Changing a Nanobody's Contacts with a Roadblock/LAMTOR2 Domain Protein, Mutation by Mutation

Our target today is a Roadblock/LAMTOR2 domain-containing protein from a Deltaproteobacteria bacterium, and the sequence I show may be just one domain of it. The binder is a nanobody, a single antibody domain of 116 residues. Everything here, the structures as well as the verdicts on stronger or weaker binding, is computed and not measured. I number residues straight along each chain, so these are not the conventional antibody numbers.

Here is the target: MTFREILERIVLQTPGALAGAVMAADGIPIDELEREEGSVDLTAVAVEFQRVLDQARKVAGALYGPSGGGLEELILITSVHQLYFRQIDDEFFVTIALKTTGSLGKARYLVRSLLQELRDAL

And here is the starting nanobody: EVQLVESGGGQVETGGSLRLSCQASGSTFSIYIYAWFRQRPGKEREFVATIRVKKGSTTYGSSVKGRFTISRDNAKSTVYLQMNSLKPEDTAVYYCYALVRGSNSWGQGTQVTVSS

Folding the sequences together gives this model.
């Protein structure tokens, strides 16, 4: 499967999902999908979100050392949106944006079930 | 280890074109993403374009889409940025970037100046 096909499956099958993106290190956008144009632009916030992820990775490293505790997932919930992050491998991650009423659990389930397909598309 | 050297910068009039080159050396077979970034005067570094080595797919920043083209020559380990329809707002130091597993590399940068 391509990144586009995987993102379509996740975003269109998740109630309340607004957008999804695959990113590489340093906020490099690889592919993205918005359910409705202008709803959430994940590439516009990629650099700031990458800074949050980098700090989370430093916390994991401080707790578990260099051989353990890599960051796998992060959930950011605000009064406007929910953001779900999942590490695909060391250099790539996927992000899903949802309405506050969106099914975060469904998004997480679909991303985890398609994780190998995401890795194969790299 | 990968080393990157940019070339092709210079001065050009509005509406003109330039082609930037980036020569990679070292463990170049391990690179799986090349990218171009730029830093405009007084601004933070921003994304310009990327190309995936394996798939050949490209992605562009919104301000350059349709005007700039990233490409590469595998045999020469060289990445290009063709810049057309240049505007004064494109004046910046342009940096080549390479992503390998577990690390990244940046070039020293090349100046592009677009005059009115």

Let's look at how this starting design sits. The target offers a greasy strand around Ile28 and Ile30, a cluster of acids at Asp26, Asp89, Asp90 and Glu91, the ring of Phe92, and the end of its chain at Ala121 and Leu122. In the binder's first loop, Tyr32 rests on Glu91 and Ile33 covers Phe92. In the second loop, Thr50 sits on Ile28, Arg52 reaches Ile30 and the chain end, and Thr59 meets Pro29 and Ile30. In the third loop, Tyr97 and Asn104 both hydrogen-bond to Asp26, Leu99 lies on Ala25, Arg101 forms a salt bridge with Asp89, and the backbone of Gly102 hydrogen-bonds to Glu91. The framework adds Phe37 on Ile28, Phe47 on Pro29, and a salt bridge from Glu44 to the target's Arg51. From here, each mutant is built on the best design so far and compared with it.

With K54R + T59N applied, binding to the target is presumably reduced. Both sites are in the binder's second loop. Lys54 only grazes the target's Leu122, while Thr59 packs against Pro29 and its side chain hydrogen-bonds to the backbone of Ile30. The model doesn't place either new side chain with confidence, so the contacts can't tell us which mutation matters or why. The starting design remains the best so far.

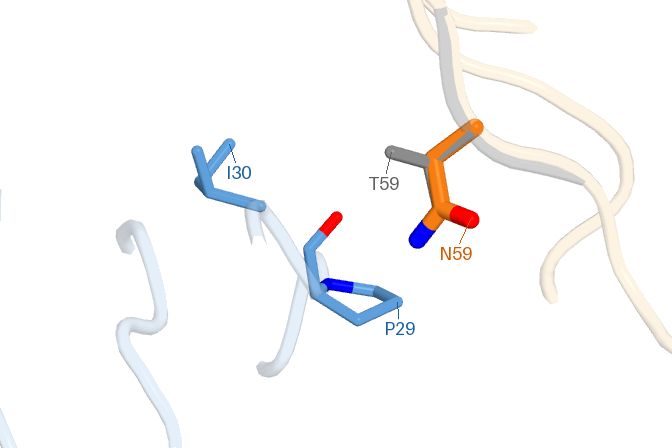
Close-up of T59N laid onto the earlier design's pose, with the old side chain in gray, the new one in orange, and the target's Pro29 and Ile30 in blue. Here and below, any dashes link polar atoms that lie close in one sampled model; the text follows the consensus of the predictions, so the two can differ.

As a variant of the best design so far, Y32L + R52N + L99R is a weaker binder of the target, by prediction. Tyr32 starts on Glu91 and Leu99 on Ala25. Arg52 packs on Ile30 and Leu122, and its side chain hydrogen-bonds to the backbone of Ala121 and Leu122. None of the three replacements settles into a trusted position. One possible reason is that Asn52 is too short and too polar to stand in for Arg52's packing, though three mutations at once leave that open. None of them is kept.

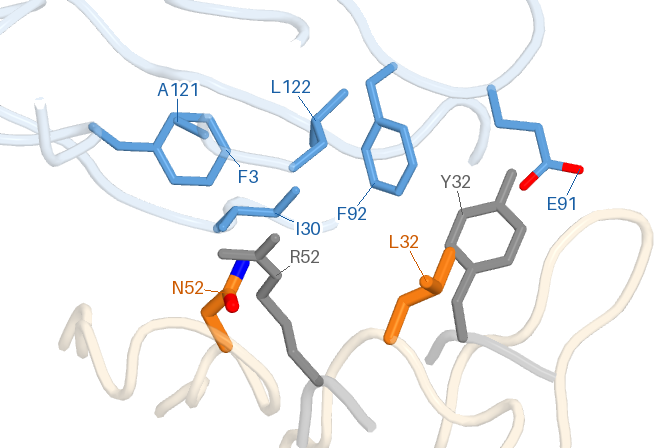
Close-up of R52N and Y32L, with the target's Phe3, Ile30, Glu91, Phe92, Ala121 and Leu122.

When introduced into this binder, Y32R + T50F + L99W is predicted to impair binding to the target. Before the change, Tyr32 lies on Glu91, Thr50 on Ile28 and Leu99 on Ala25. Again the new side chains have no reliable modelled position. By charge, Arg32 ought to suit Glu91, so my guess is size: Phe50 and Trp99 are both bulkier than what they replace, and may crowd the interface. We stay with the starting design.

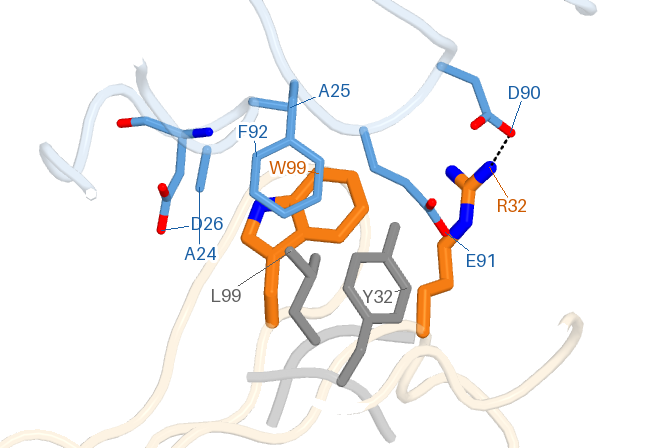
Close-up of L99W and Y32R, with the target's Ala24, Ala25, Asp26, Asp90, Glu91 and Phe92.

The interaction made by the K54S + Y97F variant is predicted to lose a great deal of strength against the best design so far. Lys54 has little to lose, just a light touch on Leu122. Tyr97, in the third loop, does more: it packs on Asp26 and Ile28 and hydrogen-bonds to Asp26. Phe keeps the ring but drops the hydroxyl, which probably leaves Asp26 short of a polar partner. The model isn't sure where either new side chain goes, and the mutant is set aside.

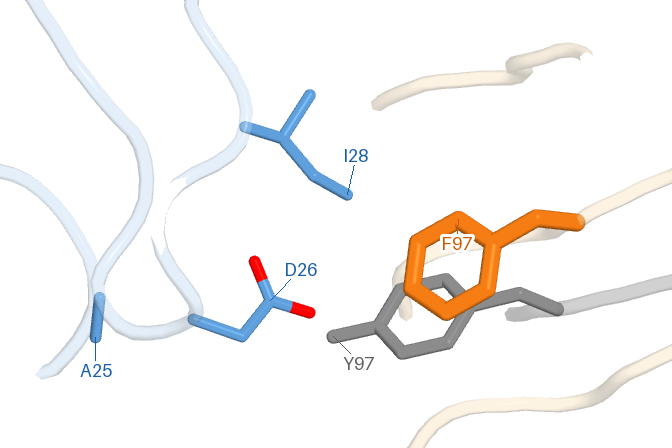
Close-up of Y97F, with the target's Ala25, Asp26 and Ile28.

The R52Y + Y97Q form of the binder grips the target about as tightly, the prediction says. Tyr52 gives up Arg52's hydrogen bonds to the target's backbone, but packs on Phe3, Phe92 and Leu122. Gln97, in turn, only brushes Asp26 and Ile28, where Tyr97 held both. Elsewhere, Tyr32 gains a hydrogen bond to Glu91, Ile33 packs on Ile30, and Phe47 reaches Thr43. Perhaps the new greasy packing pays for what is lost at 97. A tie doesn't displace the best design, so neither mutation goes forward.

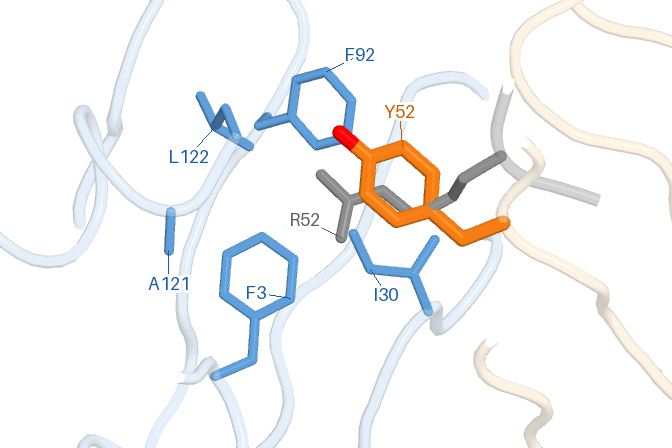
Close-up of R52Y, with the target's Phe3, Ile30, Phe92, Ala121 and Leu122.

Now, when it comes to I33G + Y97W + R101Y, binding to the target gets much worse, at least in the prediction. Ile33 covers Phe92, Tyr97 holds Asp26 and Ile28, and Arg101 has its salt bridge with Asp89. The replacements have no dependable modelled contacts. Gly33 has no side chain to lay over Phe92, and that may be part of the cost, but all three sites were doing work and we can't divide the blame. The starting design still leads.

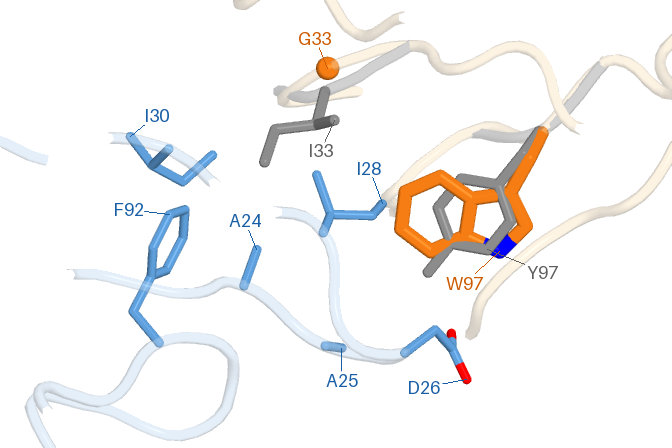
Close-up of Y97W and I33G laid onto the earlier design's pose, with the target's Ala24, Ala25, Asp26, Ile28, Ile30 and Phe92.

With K54R + T59S applied, binding to the target is presumably much reduced. We are back at Thr59, with its packing on Pro29 and its hydrogen bond to the backbone of Ile30. Ser keeps the hydroxyl and loses only a methyl group, which may thin the packing. That is a small change for so large a predicted drop, and with neither new side chain confidently placed, the contacts don't really account for it. Neither mutation is retained.

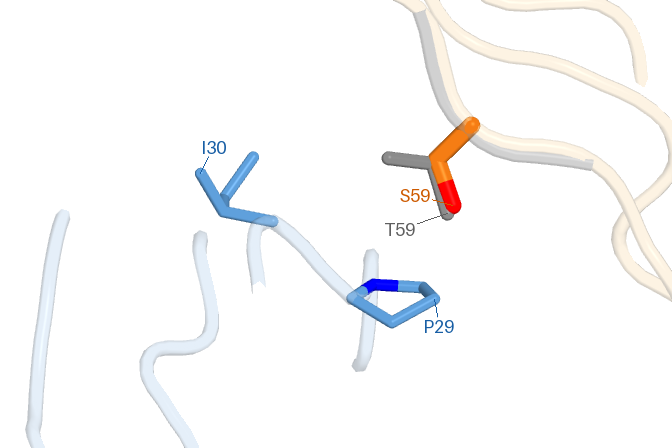
Close-up of T59S laid onto the earlier design's pose, with the target's Pro29 and Ile30.

As a variant of the best design so far, T59N + V100E is a stronger binder of the target, again by prediction. Asn59 now has a clear position: its side chain hydrogen-bonds to the backbone of Pro29 and to Glu32, and it packs on Ile30. Residue 100, in the third loop, touches Glu91 only lightly, as Val and as Glu alike. Phe47 also gains Ile28. The extra polar contacts at 59 may well help, but Glu100 came along too, so the credit is shared. Both mutations are carried forward in a new best design.

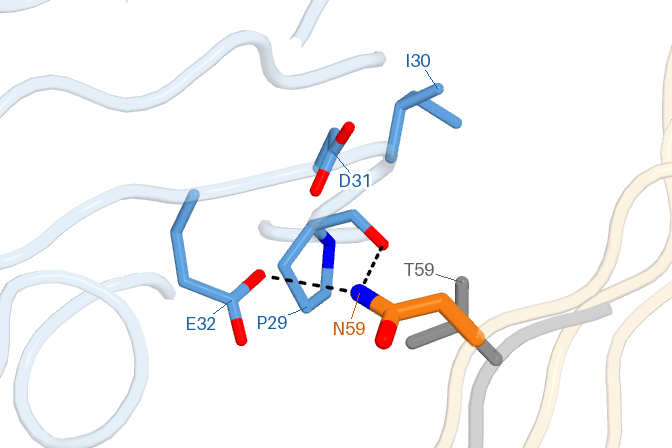
Close-up of T59N, with the target's Pro29, Ile30, Asp31 and Glu32.

When introduced into this binder, K55N + N104V is predicted to impair binding to the target severely. Lys55, in the second loop, has faint contacts with Asp120, Ala121 and Leu122. Asn104, in the third, hydrogen-bonds to Asp26. Val's side chain can't make a hydrogen bond, so Asp26 probably loses that partner. The model commits to no position for either newcomer, and both are dropped.

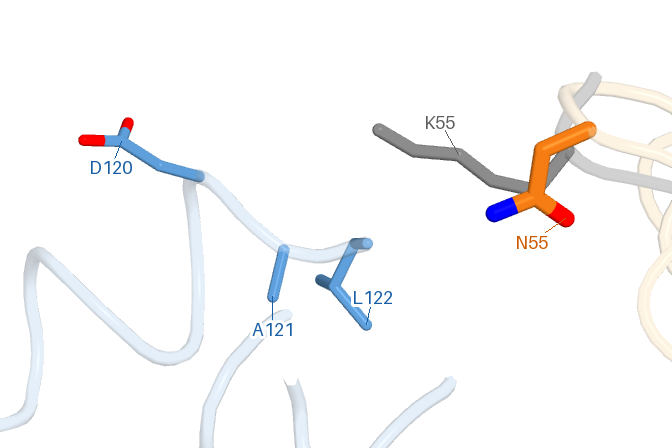
Close-up of K55N laid onto the earlier design's pose, with the target's Asp120, Ala121 and Leu122.

The interaction made by the I33L + N59D variant is predicted to lose much of its strength against the best design so far. Ile33 covers Phe92, and Asn59 has the hydrogen bonds we have just seen, to Glu32 and the backbone of Pro29. Asp is close to Asn in size but carries a negative charge, which is likely to be unwelcome beside Glu32. Neither new residue is placed confidently, and I33L may contribute as well. Asn59 and Ile33 stay.

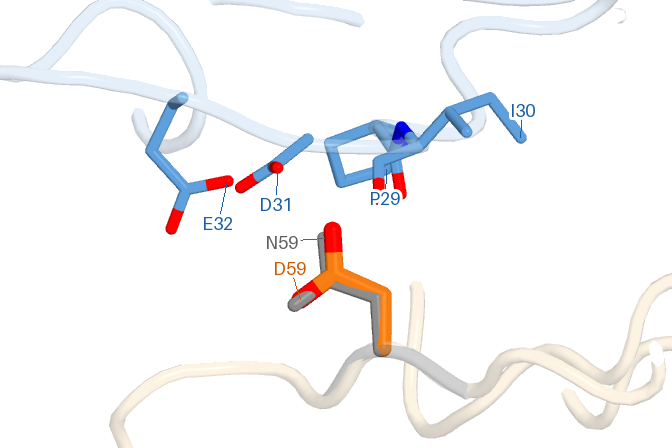
Close-up of N59D laid onto the earlier design's pose, with the target's Pro29, Ile30, Asp31 and Glu32.

The T50V + K55R form of the binder grips the target more tightly, according to the prediction. Val50 keeps Thr50's place on Ile28. Arg55 turns Lys55's faint contacts into something firmer: its side chain hydrogen-bonds to the backbone of Asp120 and packs on Ala121. Around them, Tyr32 adds Phe92, while Ile33 moves off Phe92 and onto Ile28 and Ile30. The firmer hold at 55 is a reasonable explanation, though Val50 could matter too. Both mutations join the best design.

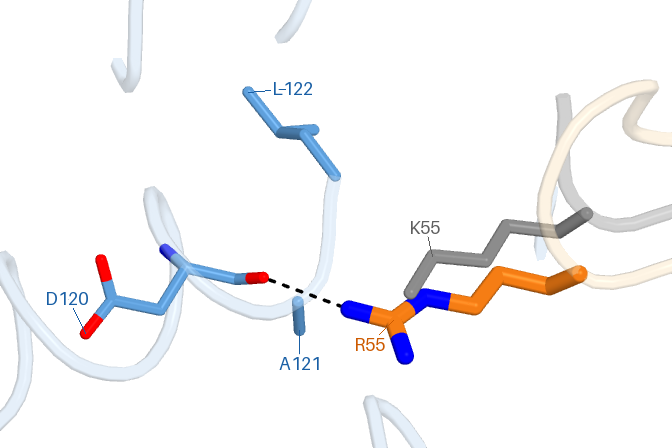
Close-up of K55R, with the target's Asp120, Ala121 and Leu122.

Now, when it comes to Y32I + Y97D + E100D, binding to the target gets worse, by prediction. Ile32 keeps Tyr32's packing on Glu91 and Phe92, and Asp100 touches Glu91 as lightly as Glu100 did. The conspicuous change is at 97, where a hydrogen-bonding Tyr becomes an Asp facing the target's Asp26. Two negative charges that close probably repel. Arg101 also loses its salt bridge with Asp90, and new packing by Ala35 on Ile28 and Trp106 on Asp26 doesn't make up the difference. All three mutations are left out.

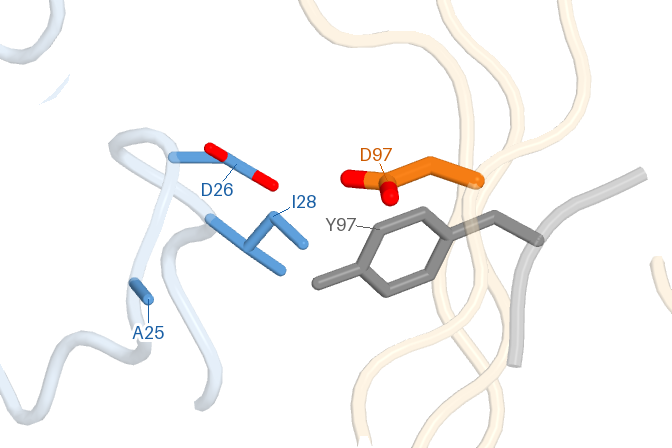
Close-up of Y97D, with the target's Ala25, Asp26 and Ile28.

With R52K + N59Q + R101A applied, binding to the target is presumably much reduced. Arg52 here packs on Phe3, Ile30 and Leu122 and hydrogen-bonds to the backbone of Ala121. Asn59 has its contacts with Pro29, Ile30 and Glu32, and Arg101 bridges both Asp89 and Asp90. Ala101 has no charge to offer those two acids, which is the simplest explanation. Still, three busy positions change together and no replacement is placed with confidence. The best design is unchanged.

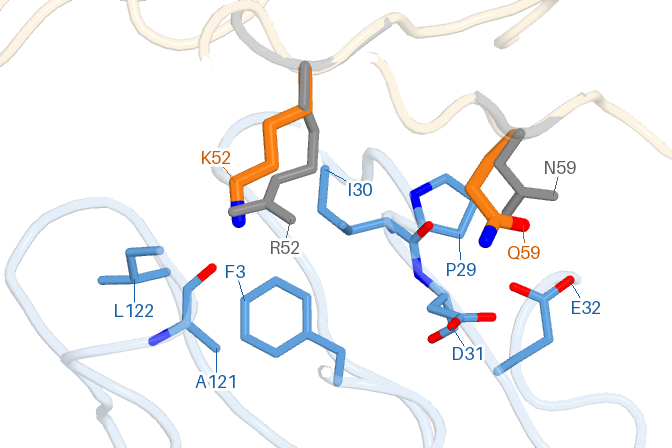
Close-up of R52K and N59Q laid onto the earlier design's pose, with the target's Phe3, Pro29, Ile30, Asp31, Glu32, Ala121 and Leu122.

As a variant of the best design so far, R55S + N104D is a far weaker binder of the target, the prediction says. Ser55 finds no lasting contact where Arg55 held Asp120 and Ala121. At 104, a hydrogen bond to Asp26 gives way to a negative charge near that same acid, and Tyr97 stops packing on Asp26. Repulsion there is a plausible cause, with the loss at 55 mixed in. Arg55 and Asn104 remain.

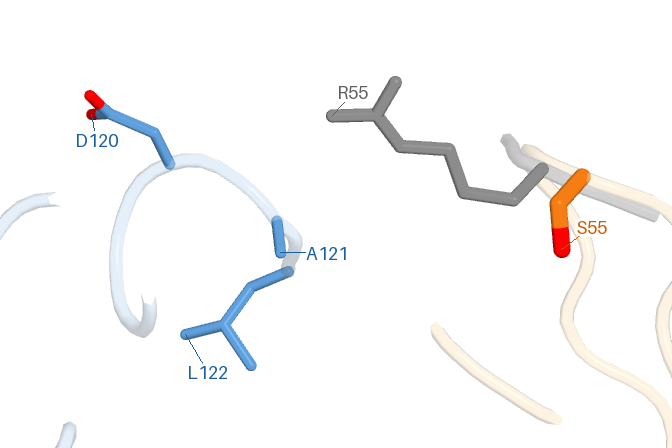
Close-up of R55S, with the target's Asp120, Ala121 and Leu122.

When introduced into this binder, R55K + S103G is predicted to impair binding to the target badly. Lys55 keeps the positive charge but not the contacts with Asp120 and Ala121, so charge alone doesn't seem to be enough here. Residue 103 has no steady contact as Ser or as Gly, yet Glu44, over in the framework, loses its salt bridge with the target's Arg51. The contacts explain only part of so large a drop. We keep Arg55 and Ser103.

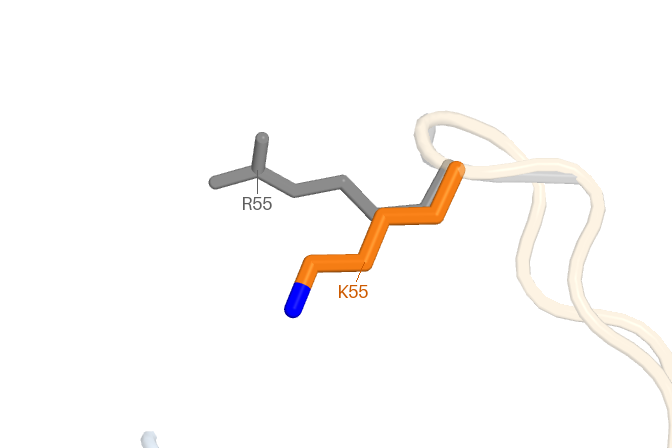
Close-up of R55K, with the old binder laid onto the new pose and no target residue close enough to be drawn.

The interaction made by the Y32K + R52L + K54R variant is predicted to gain strength over the best design so far. Lys32 forms salt bridges with Asp89 and Glu91 while still packing on Phe92. Leu52 gives up the hydrogen bond to Ala121's backbone but keeps the packing on Phe3, Ile30 and Leu122. Arg54's side chain now hydrogen-bonds to the backbone of Asp120 and Leu122. Nearby, Ile33 trades Ile30 for Phe92 and Val50 gains Ile30, while Arg101 packs on Glu91 and keeps Asp90 but lets go of Asp89. A positive charge among acids likely helps, though the three mutations can't be separated. All three are carried forward.

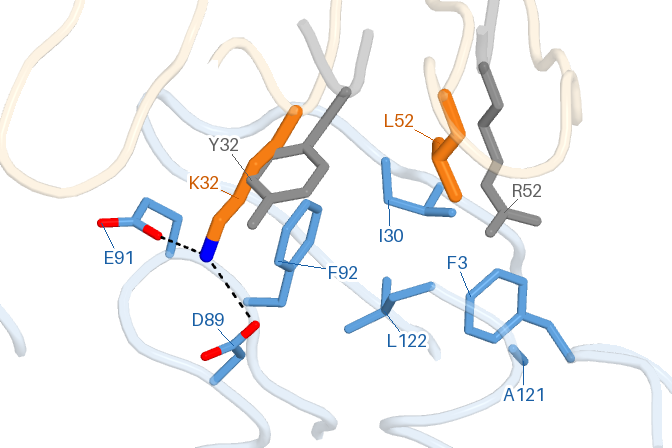
Close-up of R52L and Y32K, with the target's Phe3, Ile30, Asp89, Glu91, Phe92, Ala121 and Leu122.

The L52S + T58I + N59F form of the binder grips the target far less tightly, by prediction. Ser52 has no steady contact where Leu52 packed on Phe3, Ile30 and Leu122; it is probably too small and polar for that greasy spot. Ile58 loses even Thr58's light touch on Ile30. Phe59 packs broadly, over Pro29, Ile30, Asp31 and Glu32, but without Asn59's hydrogen bonds. None of these mutations is adopted.

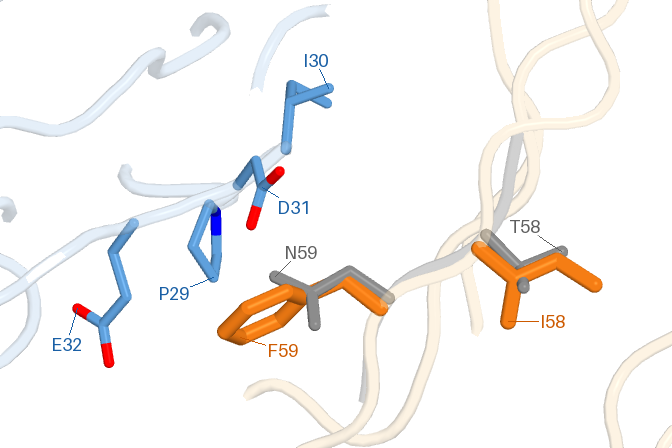
Close-up of N59F and T58I, with the target's Pro29, Ile30, Asp31 and Glu32.

Now, when it comes to K32Y + R55I + T58S, binding to the target gets worse, again as a prediction. Tyr32 still packs on Phe92 but can't replace the salt bridges with Asp89 and Glu91. Ile55 only skims Ala121, without Arg55's hydrogen bond to the backbone of Asp120, and Ser58 finds nothing steady. Ile33, Val50 and Leu52 each lose a packing partner too. Losing the positive charge at 32 is a likely contributor, but not an isolated one. The best design holds its place.

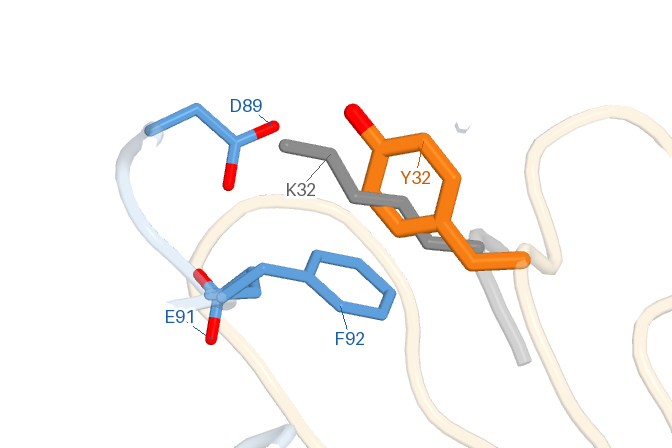
Close-up of K32Y, with the target's Asp89, Glu91 and Phe92.

With N59Y + R101L applied, binding to the target is presumably reduced. Tyr59 spreads over Pro29, Ile30, Asp31 and Glu32 and keeps a hydrogen bond to Glu32, but not the one to the backbone of Pro29. Leu101 packs on Asp90, where Arg101 had a salt bridge as well as packing on Glu91. An uncharged side chain is probably a poor match for those acids. Both mutations are turned down.

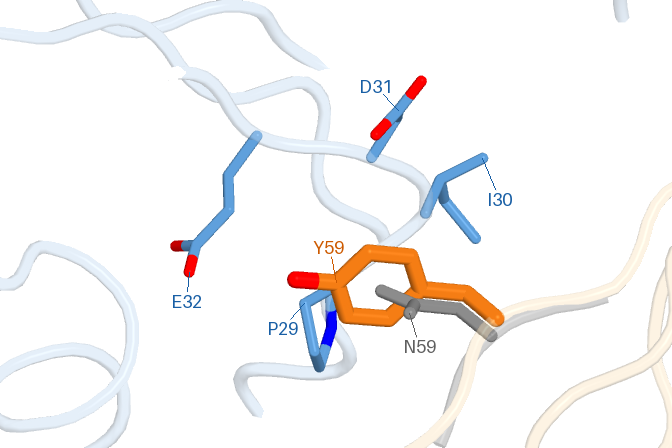
Close-up of N59Y, with the target's Pro29, Ile30, Asp31 and Glu32.

That was the last mutant, so the overall best is the design that took up Y32K + R52L + K54R, on top of T59N + V100E and T50V + K55R. It is predicted to bind far better than the starting nanobody, and its modelled interface is a confident one.

The final sequence: EVQLVESGGGQVETGGSLRLSCQASGSTFSIKIYAWFRQRPGKEREFVAVILVRRGSTNYGSSVKGRFTISRDNAKSTVYLQMNSLKPEDTAVYYCYALERGSNSWGQGTQVTVSS

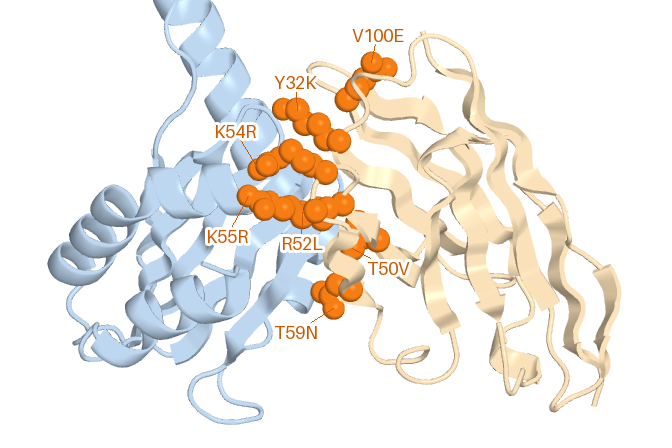
The whole final complex, with the target in pale blue, the binder in pale orange, and the side chains that differ from the start as orange spheres.

So what does this target want from a binder? The predictions favor positive charge facing the acids: Lys32 toward Asp89 and Glu91, and Arg101 toward Asp90. Every mutant that replaced Arg101, with Tyr, Ala or Leu, fares worse, though always in company.

Around Asp26 they favor neutral side chains that can hydrogen-bond, Tyr97 and Asn104. Avoid Asp at either one. Phe and Trp at 97 and Val at 104 also sit in losing mutants; Gln97 appears only in the tie, alongside R52Y.

The greasy strand and Phe92 want fitted, nonpolar packing: Ile33, Val50, Leu52, and the framework's Phe37 and Phe47. Leu99 does the same job on Ala25. Small or polar residues at 52, Gly at 33 and bulky rings at 50 or 99 all come with weaker predicted binding.

At the chain end, arginines at 54 and 55 reach the backbone of Asp120 and Leu122. Asn, Ser, Lys and Ile at 55 all appear in losing mutants. Arg54 is less certain, since it failed twice beside changes at 59 before succeeding in other company.

Finally, Asn59 suits Pro29, Ile30 and Glu32, although it too lost once, next to K54R. Asp, Gln, Ser, Phe and Tyr there did no better, and broad aromatic packing didn't make up for the lost hydrogen bonding. Most of these mutations were tested in groups, so take them as well-supported leads, and test them one at a time where you can.